The site on this DNA packaging protein posed a problem of mixed chemistry: a binder had to cover a largely nonpolar stretch of helices while accommodating the lysines, arginine, aspartates and asparagines in and around it. Nothing here rests on binding measurements, since every structure and outcome came from computational prediction.

Target sequence: MFKIDNVESIKKAIRVDHDLDDDLIMGAYLPAAEKEVRTAVSLDRADEAFYQNNAVYNLAVLNLVAHHYDNRSITSNEPVNDVPAASLKLIQTLRADLVNWRKDQEDES

Starting binder, a 90-residue minibinder: SDEEDREQIEQAIEALKEASEDYSAAEENGDVDDDQERFLRLAAYVFIMDVKDAPLTDDEEDFREQALDNIADAFPDDGRLSRFARELRQ

Predicted structure:
Amino acid sequence: MFKIDNVESIKKAIRVDHDLDDDLIMGAYLPAAEKEVRTAVSLDRADEAFYQNNAVYNLAVLNLVAHHYDNRSITSNEPVNDVPAASLKLIQTLRADLVNWRKDQEDES
Amino acid sequence: SDEEDREQIEQAIEALKEASEDYSAAEENGDVDDDQERFLRLAAYVFIMDVKDAPLTDDEEDFREQALDNIADAFPDDGRLSRFARELRQ
């Protein structure tokens, strides 16, 4: 299964074949991407399990990591932390999925 | 758990379907850019990694075969993703 917290999995997906940027990826881009998605969907600690083993979350975060990595050398005045359209679409899907996931958690209690 | 794995697989299938539809729409309009190609490649990679060792239903196997054909067509050069997609067919 794909794991978003594994630098080798991220590097294979975004076609990085060296180790020079591992700390940049795992220390800056991944935390920023996760915070961007979670801020748009939910920061509630009760919802943390929703993000685990979630392919839509993983892909939204991975696309943001790739976006930040591809723009790591700034050559324009545009902000580098703009959210790509594909990630915004996935965030909308996650918001809808979270509503259903919360209902399922209540029925289990 | 098996239930969490099933959910992750189903989500990966749905995400790849959405990525493929978005790519096809952009292609029809002549609007394909590097970000859209990257996103389809990332969605395909996550899908392949999520289904690689999974027991799939008949419908999921049919989708995988169609998706592998579409990936091979979208990236016709003998690149890493095309080779990976072909290896999964063994």

The binder met the target with helices 1 and 2. Each trial made one or more substitutions in the running best, initially the starting binder, and was compared with it.

Trial 1 made R41H in binder helix 2, where the arginine lay against target R15, one positive charge beside another. The substitution was predicted to be deleterious. The histidine still touched R15 without the charge pairing, while binder L42 gained target I14 and binder E4 lost its packing on target N53. Easing the repulsion might have been expected to help, and the contacts did not explain why it failed to.

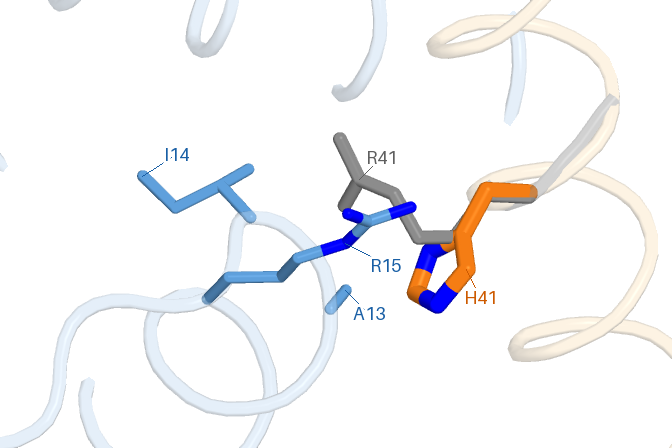
Binder R41H near target A13, I14 and R15, with the old side chain gray, the new one orange and target residues blue. In every panel, a dashed line is a polar contact in that particular model; a bond that most other predictions lack is treated as absent in the text.

Trial 2 made E4I at the start of helix 1, replacing a glutamate that packed and hydrogen-bonded against target N53. The change was predicted to be neutral and was not kept. The isoleucine found no lasting partner, and binder Q8 lost its hydrogen bond to the backbone of target F2. These peripheral polar contacts apparently contributed little.

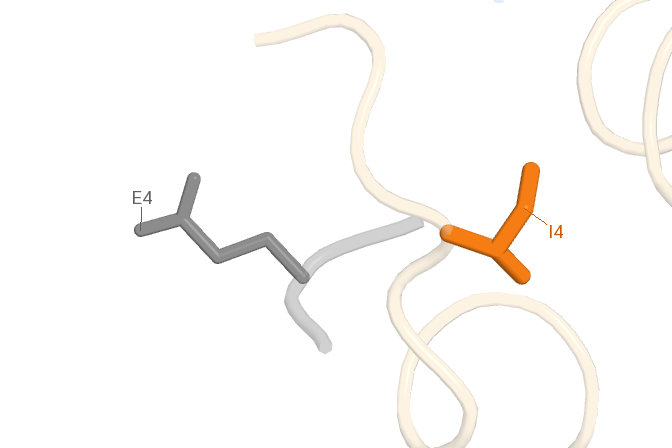
Binder E4I, with the old binder overlaid on the new pose and no target residue near enough to be drawn.

Trial 3 combined F39Q, R41K and L81M. Binder F39 had covered target L59, N63, A86 and L90, R41 lay beside target R15, and L81 in helix 4 had no regular target contact. The set was predicted to be neutral, leaving the running best unchanged. Q39 retained only A86, K41 preserved the like-charge pairing, and M81 grazed R15. The phenylalanine seemed less important than its broad contact suggested, although the other substitutions could have offset its loss.

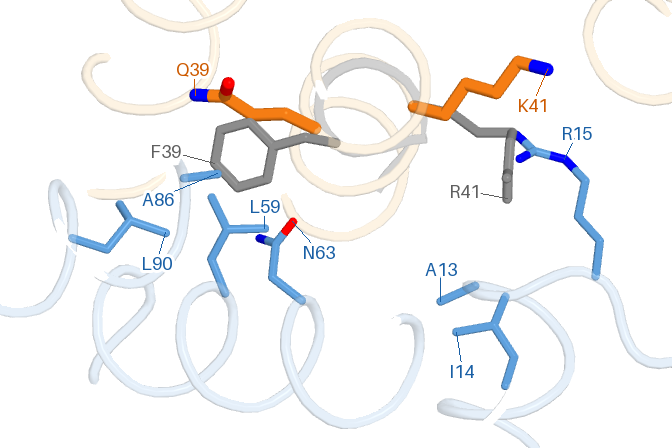
Binder F39Q and R41K with target A13, I14, R15, L59, N63, A86 and L90.

In trial 4, D5Y and D50S replaced aspartates that both touched target M1, with binder D50 also hydrogen-bonding to the backbone of target F2. The pair was predicted to be strongly deleterious. Y5 stayed on M1, but S50 only brushed target A55, and the hydrogen bonds from binder E4 and Q8 disappeared too. Serine was plausibly too short to hold the target's N-terminal backbone, though the bulky tyrosine may have shared the blame.

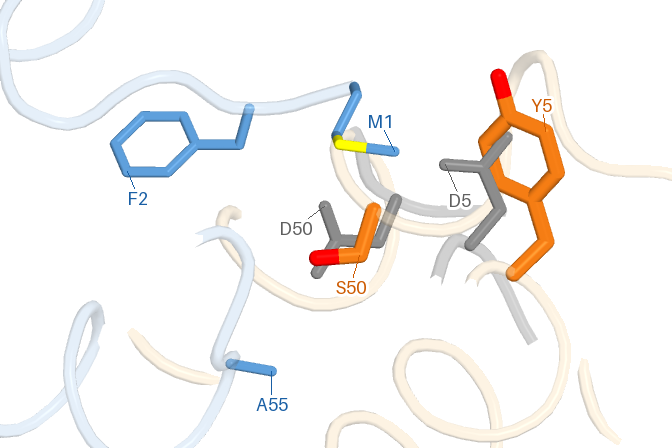
Binder D5Y and D50S with target M1, F2 and A55.

Trial 5 paired F39L with L42P in helix 2. Binder F39 rested on the patch around target L59 and L90, and L42 sat among target A13, L62 and N63. Together they were predicted to be strongly deleterious, and the binder could no longer be placed reliably. Proline was the likelier cause, because it lacks the backbone NH that a helix needs, but neither change was tested alone.

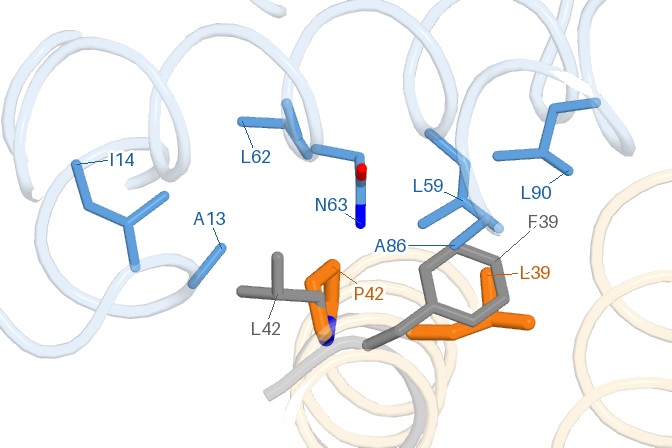
Binder F39L and L42P with target A13, I14, L59, L62, N63, A86 and L90.

Trial 6 introduced A43F and M49W, where binder A43 touched target L59 and M49 touched target F2. This was predicted to be highly deleterious. No dependable binding arrangement emerged, so new contacts could not be assigned. Either large ring could have crowded a surface that was already closely fitted.

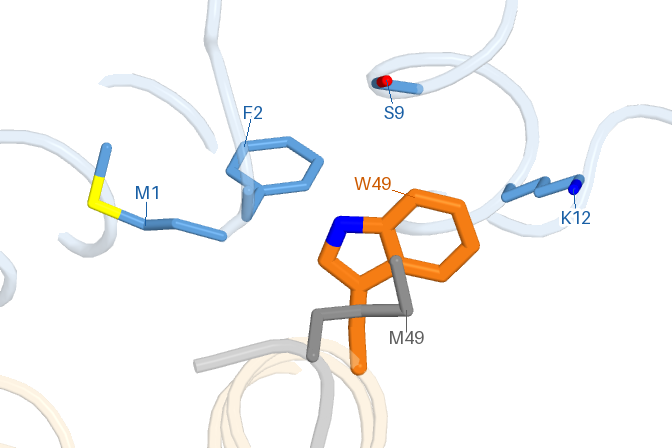
Binder M49W with target M1, F2, S9 and K12.

Trial 7 brought together Q11D, A12M and L42V. Binder Q11 packed against target N54, A55 and V56 and hydrogen-bonded to the A55 backbone, A12 grazed A55, and L42 lay against target A13, L62 and N63. The combination was predicted to be strongly deleterious, leaving the complex poorly defined. A charge beside nonpolar residues, added bulk at position 12 and valine's shorter reach were all possible causes.

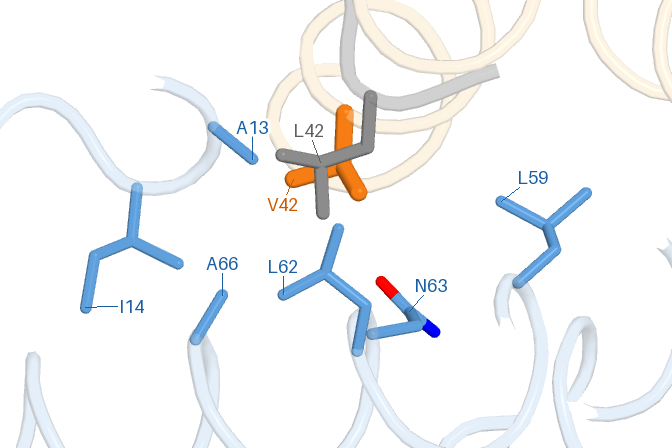
Binder L42V with target A13, I14, L59, L62, N63 and A66.

Trial 8 made L42F alone, at the same binder leucine between target A13, L62 and N63. It too was predicted to be strongly deleterious, with no trustworthy placement on the target. Since both side chains are hydrophobic, shape probably mattered here, with a flat, rigid ring unable to fit where leucine had.

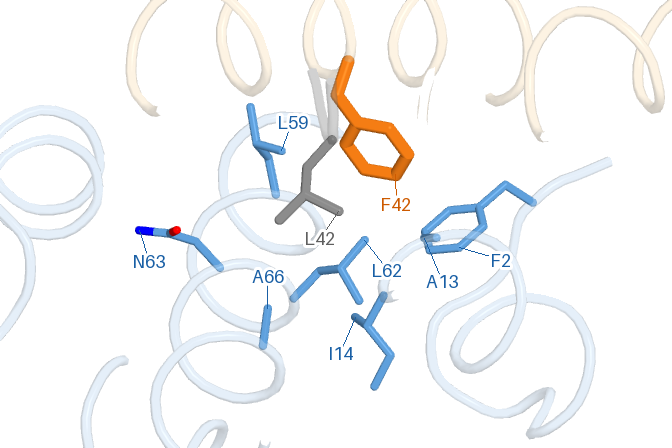
Binder L42F with target F2, A13, I14, L59, L62, N63 and A66.

Trial 9 made E18I and D22E in helix 1. Binder E18 had only skimmed target K89, while D22 formed a salt bridge with it. The pair was predicted to be beneficial and became the running best. I18 packed against target K89, L90 and T93, and the longer E22 kept the salt bridge while also lying along the lysine. Binder A15 gained target V56 and L42 gained target I14, although binder E4 and Q8 lost hydrogen bonds. A broader nonpolar contact with the charge pair preserved was a likely explanation, but the two contributions were not separated.

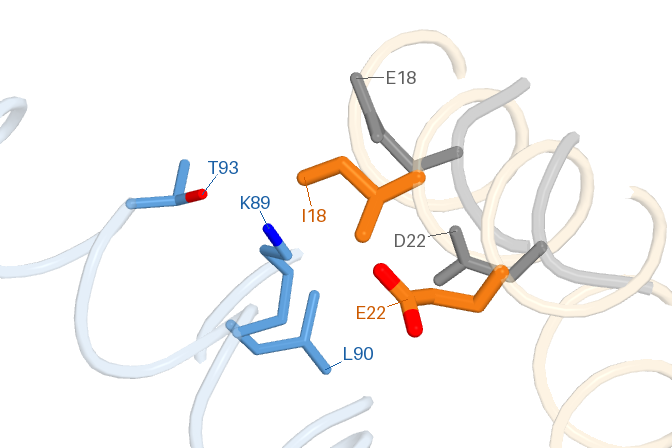
Binder E18I and D22E with target K89, L90 and T93.

Trial 10 combined D5S, Q11I and E14N. Binder D5 touched target M1, Q11 packed on target N54 and A55 with a hydrogen bond to the A55 backbone, and E14 lay on target V56 and T93, near the similarly charged D97. The net effect was predicted to be neutral, so none was carried forward. S5 left the interface, I11 exchanged the hydrogen bond for contact with V56, and N14 shed the repulsion along with most of its packing. Gains and losses may have cancelled.

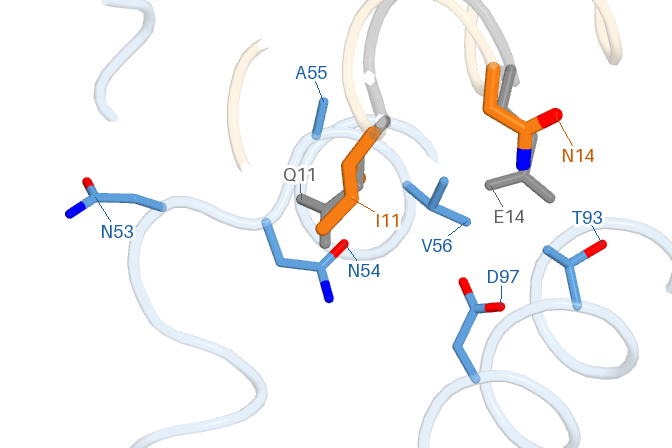
Binder Q11I and E14N with target N53, N54, A55, V56, T93 and D97.

Trial 11 tested A43Y by itself, replacing the binder methyl group that rested on target L59. The prediction was strongly deleterious, and no credible complex was obtained. There was probably no room for a ring between helix 2 and L59, which would also fit trial 6.

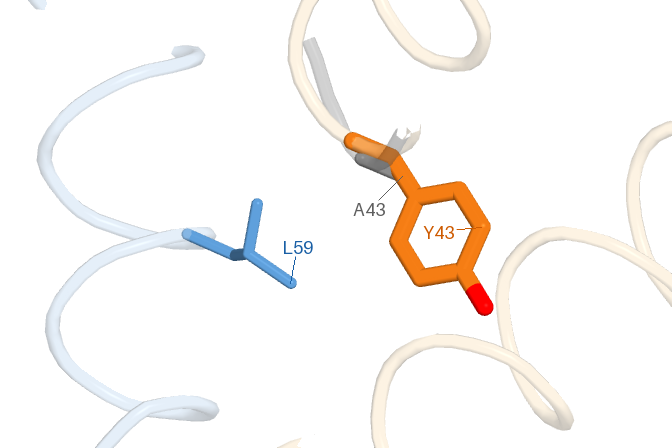
Binder A43Y with target L59.

Trial 12 made A15K, L42K and F84N. Binder A15 touched target V56, L42 was set among target A13, I14 and L62, and F84 in helix 4 had no stable target contact. These were predicted to be severely deleterious, and the binder's position became uncertain. Either lysine would have pushed a charge into a nonpolar contact, and losing F84 might have weakened the binder's own fold.

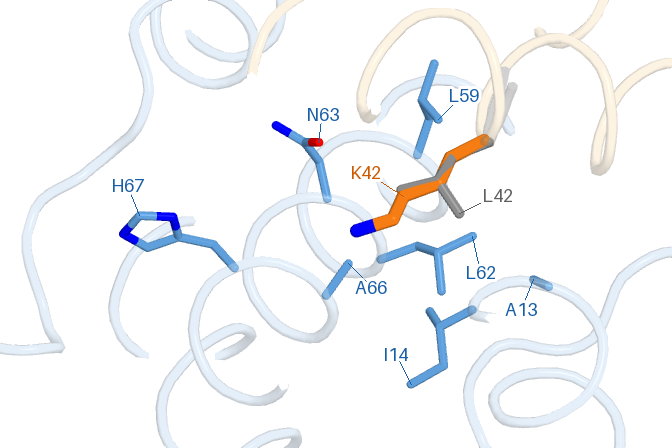
Binder L42K, overlaid on the earlier design's pose, with target A13, I14, L59, L62, N63, A66 and H67.

Trial 13 made Q11T, at the binder glutamine that lay on target N54 and A55 and hydrogen-bonded to the A55 backbone. Threonine was predicted to be beneficial and entered the running best. It kept the packing but showed no hydrogen bond in this model, so the contacts did not account for the gain. A compact, uncharged side chain with a polar group may simply have fitted this junction of loop and helix better.

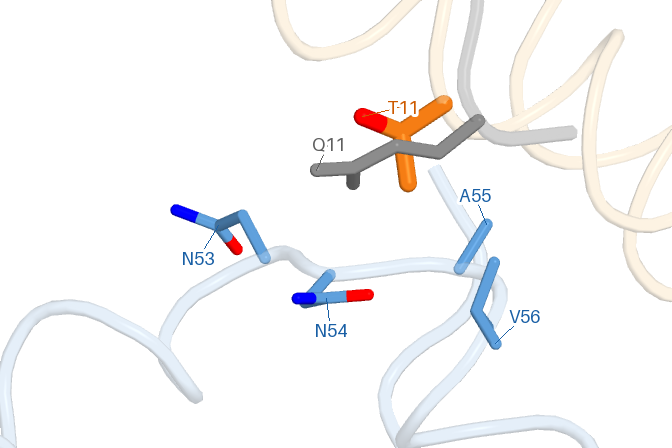
Binder Q11T with target N53, N54, A55 and V56.

Trial 14 joined R41Y to A43I, changing the binder residues that faced target R15 and L59, respectively. The result was predicted to be strongly deleterious, with no reliable docking geometry. Crowding at position 43 was again plausible, although the tyrosine could also have contributed.

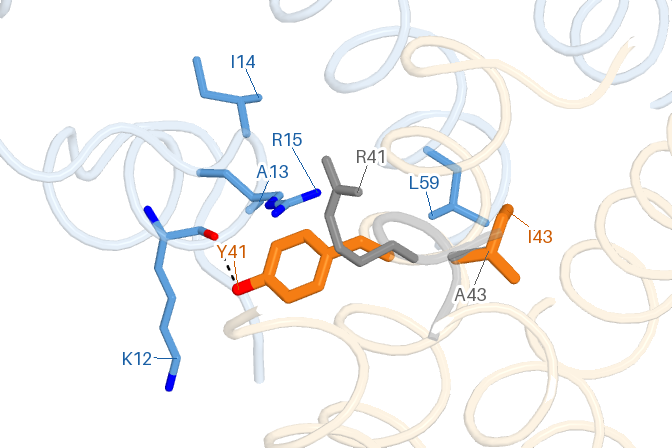
Binder R41Y and A43I with target K12, A13, I14, R15 and L59.

Trial 15 made E22D, R41Q and A43F. Binder E22 packed and formed a salt bridge with target K89, R41 lay against target R15, and A43 touched target L59. This set was also predicted to be highly deleterious and gave no well-defined complex. Aspartate at position 22 had been tolerated in the starting binder, and the earlier results at position 43 made the phenylalanine the leading suspect.

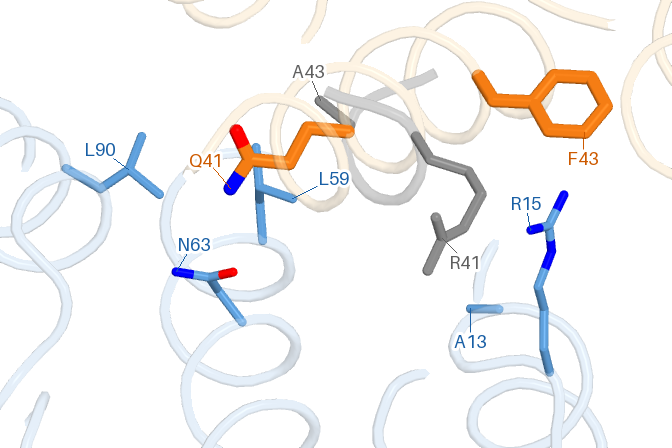
Binder R41Q and A43F, overlaid on the earlier design's pose, with target A13, R15, L59, N63 and L90.

Trial 16 combined D33P, F39S and L40Y. Binder D33, in a loop, and L40, in helix 2, had no persistent target contacts, whereas F39 covered target L59, N63, A86 and L90. The three were predicted to be beneficial and were carried forward together. S39 traded that packing for a hydrogen bond to N63, while P33 and Y40 remained out of contact. Binder R80 gained a hydrogen bond to the backbone of target K12, I18 re-established contact with target K89, and R41 stopped packing on target R15. A small polar residue may have let the helix settle better, but the proline or tyrosine could equally have acted through the binder's own structure.

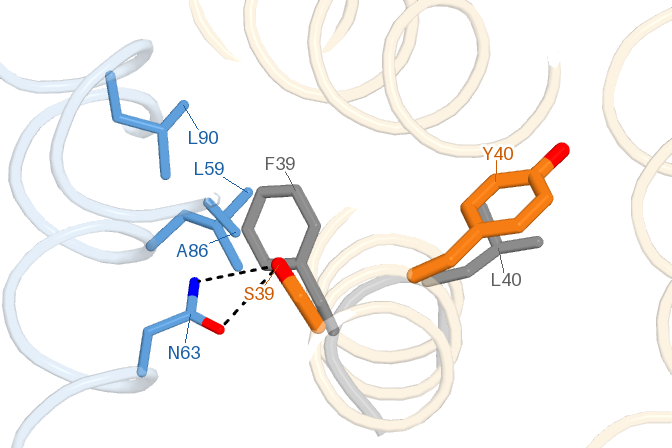
Binder F39S and L40Y with target L59, N63, A86 and L90.

Trial 17 tested A43I alone, with the binder alanine still resting on target L59. The substitution was predicted to be strongly deleterious, and the binder could not be positioned with confidence. As with the aromatic replacements, the simplest reading was that a larger side chain did not fit.

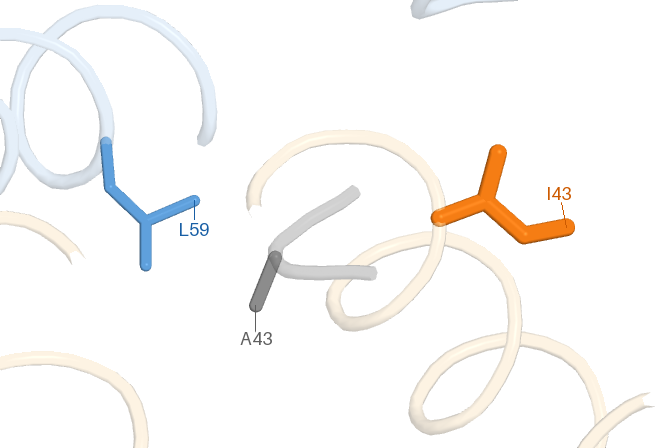
Binder A43I, overlaid on the earlier design's pose, with target L59.

The best design overall was that of trial 16, carrying Q11T, E18I, D22E, D33P, F39S and L40Y. It was predicted to be far better than the starting binder, with a confidently modelled interface.

Final sequence: SDEEDREQIETAIEALKIASEEYSAAEENGDVPDDQERSYRLAAYVFIMDVKDAPLTDDEEDFREQALDNIADAFPDDGRLSRFARELRQ

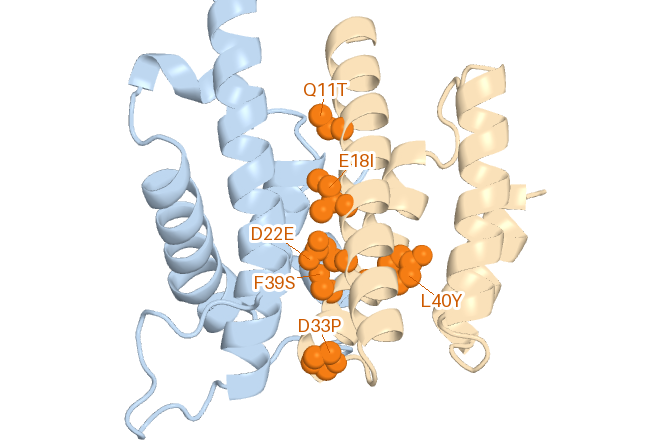
The final complex, with the target pale blue, the binder pale orange and side chains that differ from the start shown as orange spheres.

The predictions favored a closely fitted helix 2, with binder L42 among target A13, I14, L62 and N63, and the small binder A43 against target L59. Every variant that changed either position fared much worse, and L42F, A43Y and A43I each did so alone. Binder position 39 did not need an aromatic ring, and a serine bonding to target N63 was part of the best design. Binder Y45, V46 and M49 covered target F2, D50 held its backbone, and R38 paired with target D70, though none of these was tested singly.

On helix 1, the predictions favored threonine at position 11 against target N54 and A55, and a nonpolar residue at 18 on target K89, L90 and T93 together with glutamate at 22 beside K89. In the final model, binder T11 did hydrogen-bond to the A55 backbone, while E22 packed on K89 without a salt bridge. Like charges near target R15 and D97 were tolerated, and no variant that removed them improved the design. The changes to avoid were added bulk at binder position 43, a ring at 42 and, less certainly, proline or charge at 42 or loss of the backbone hydrogen bond from D50.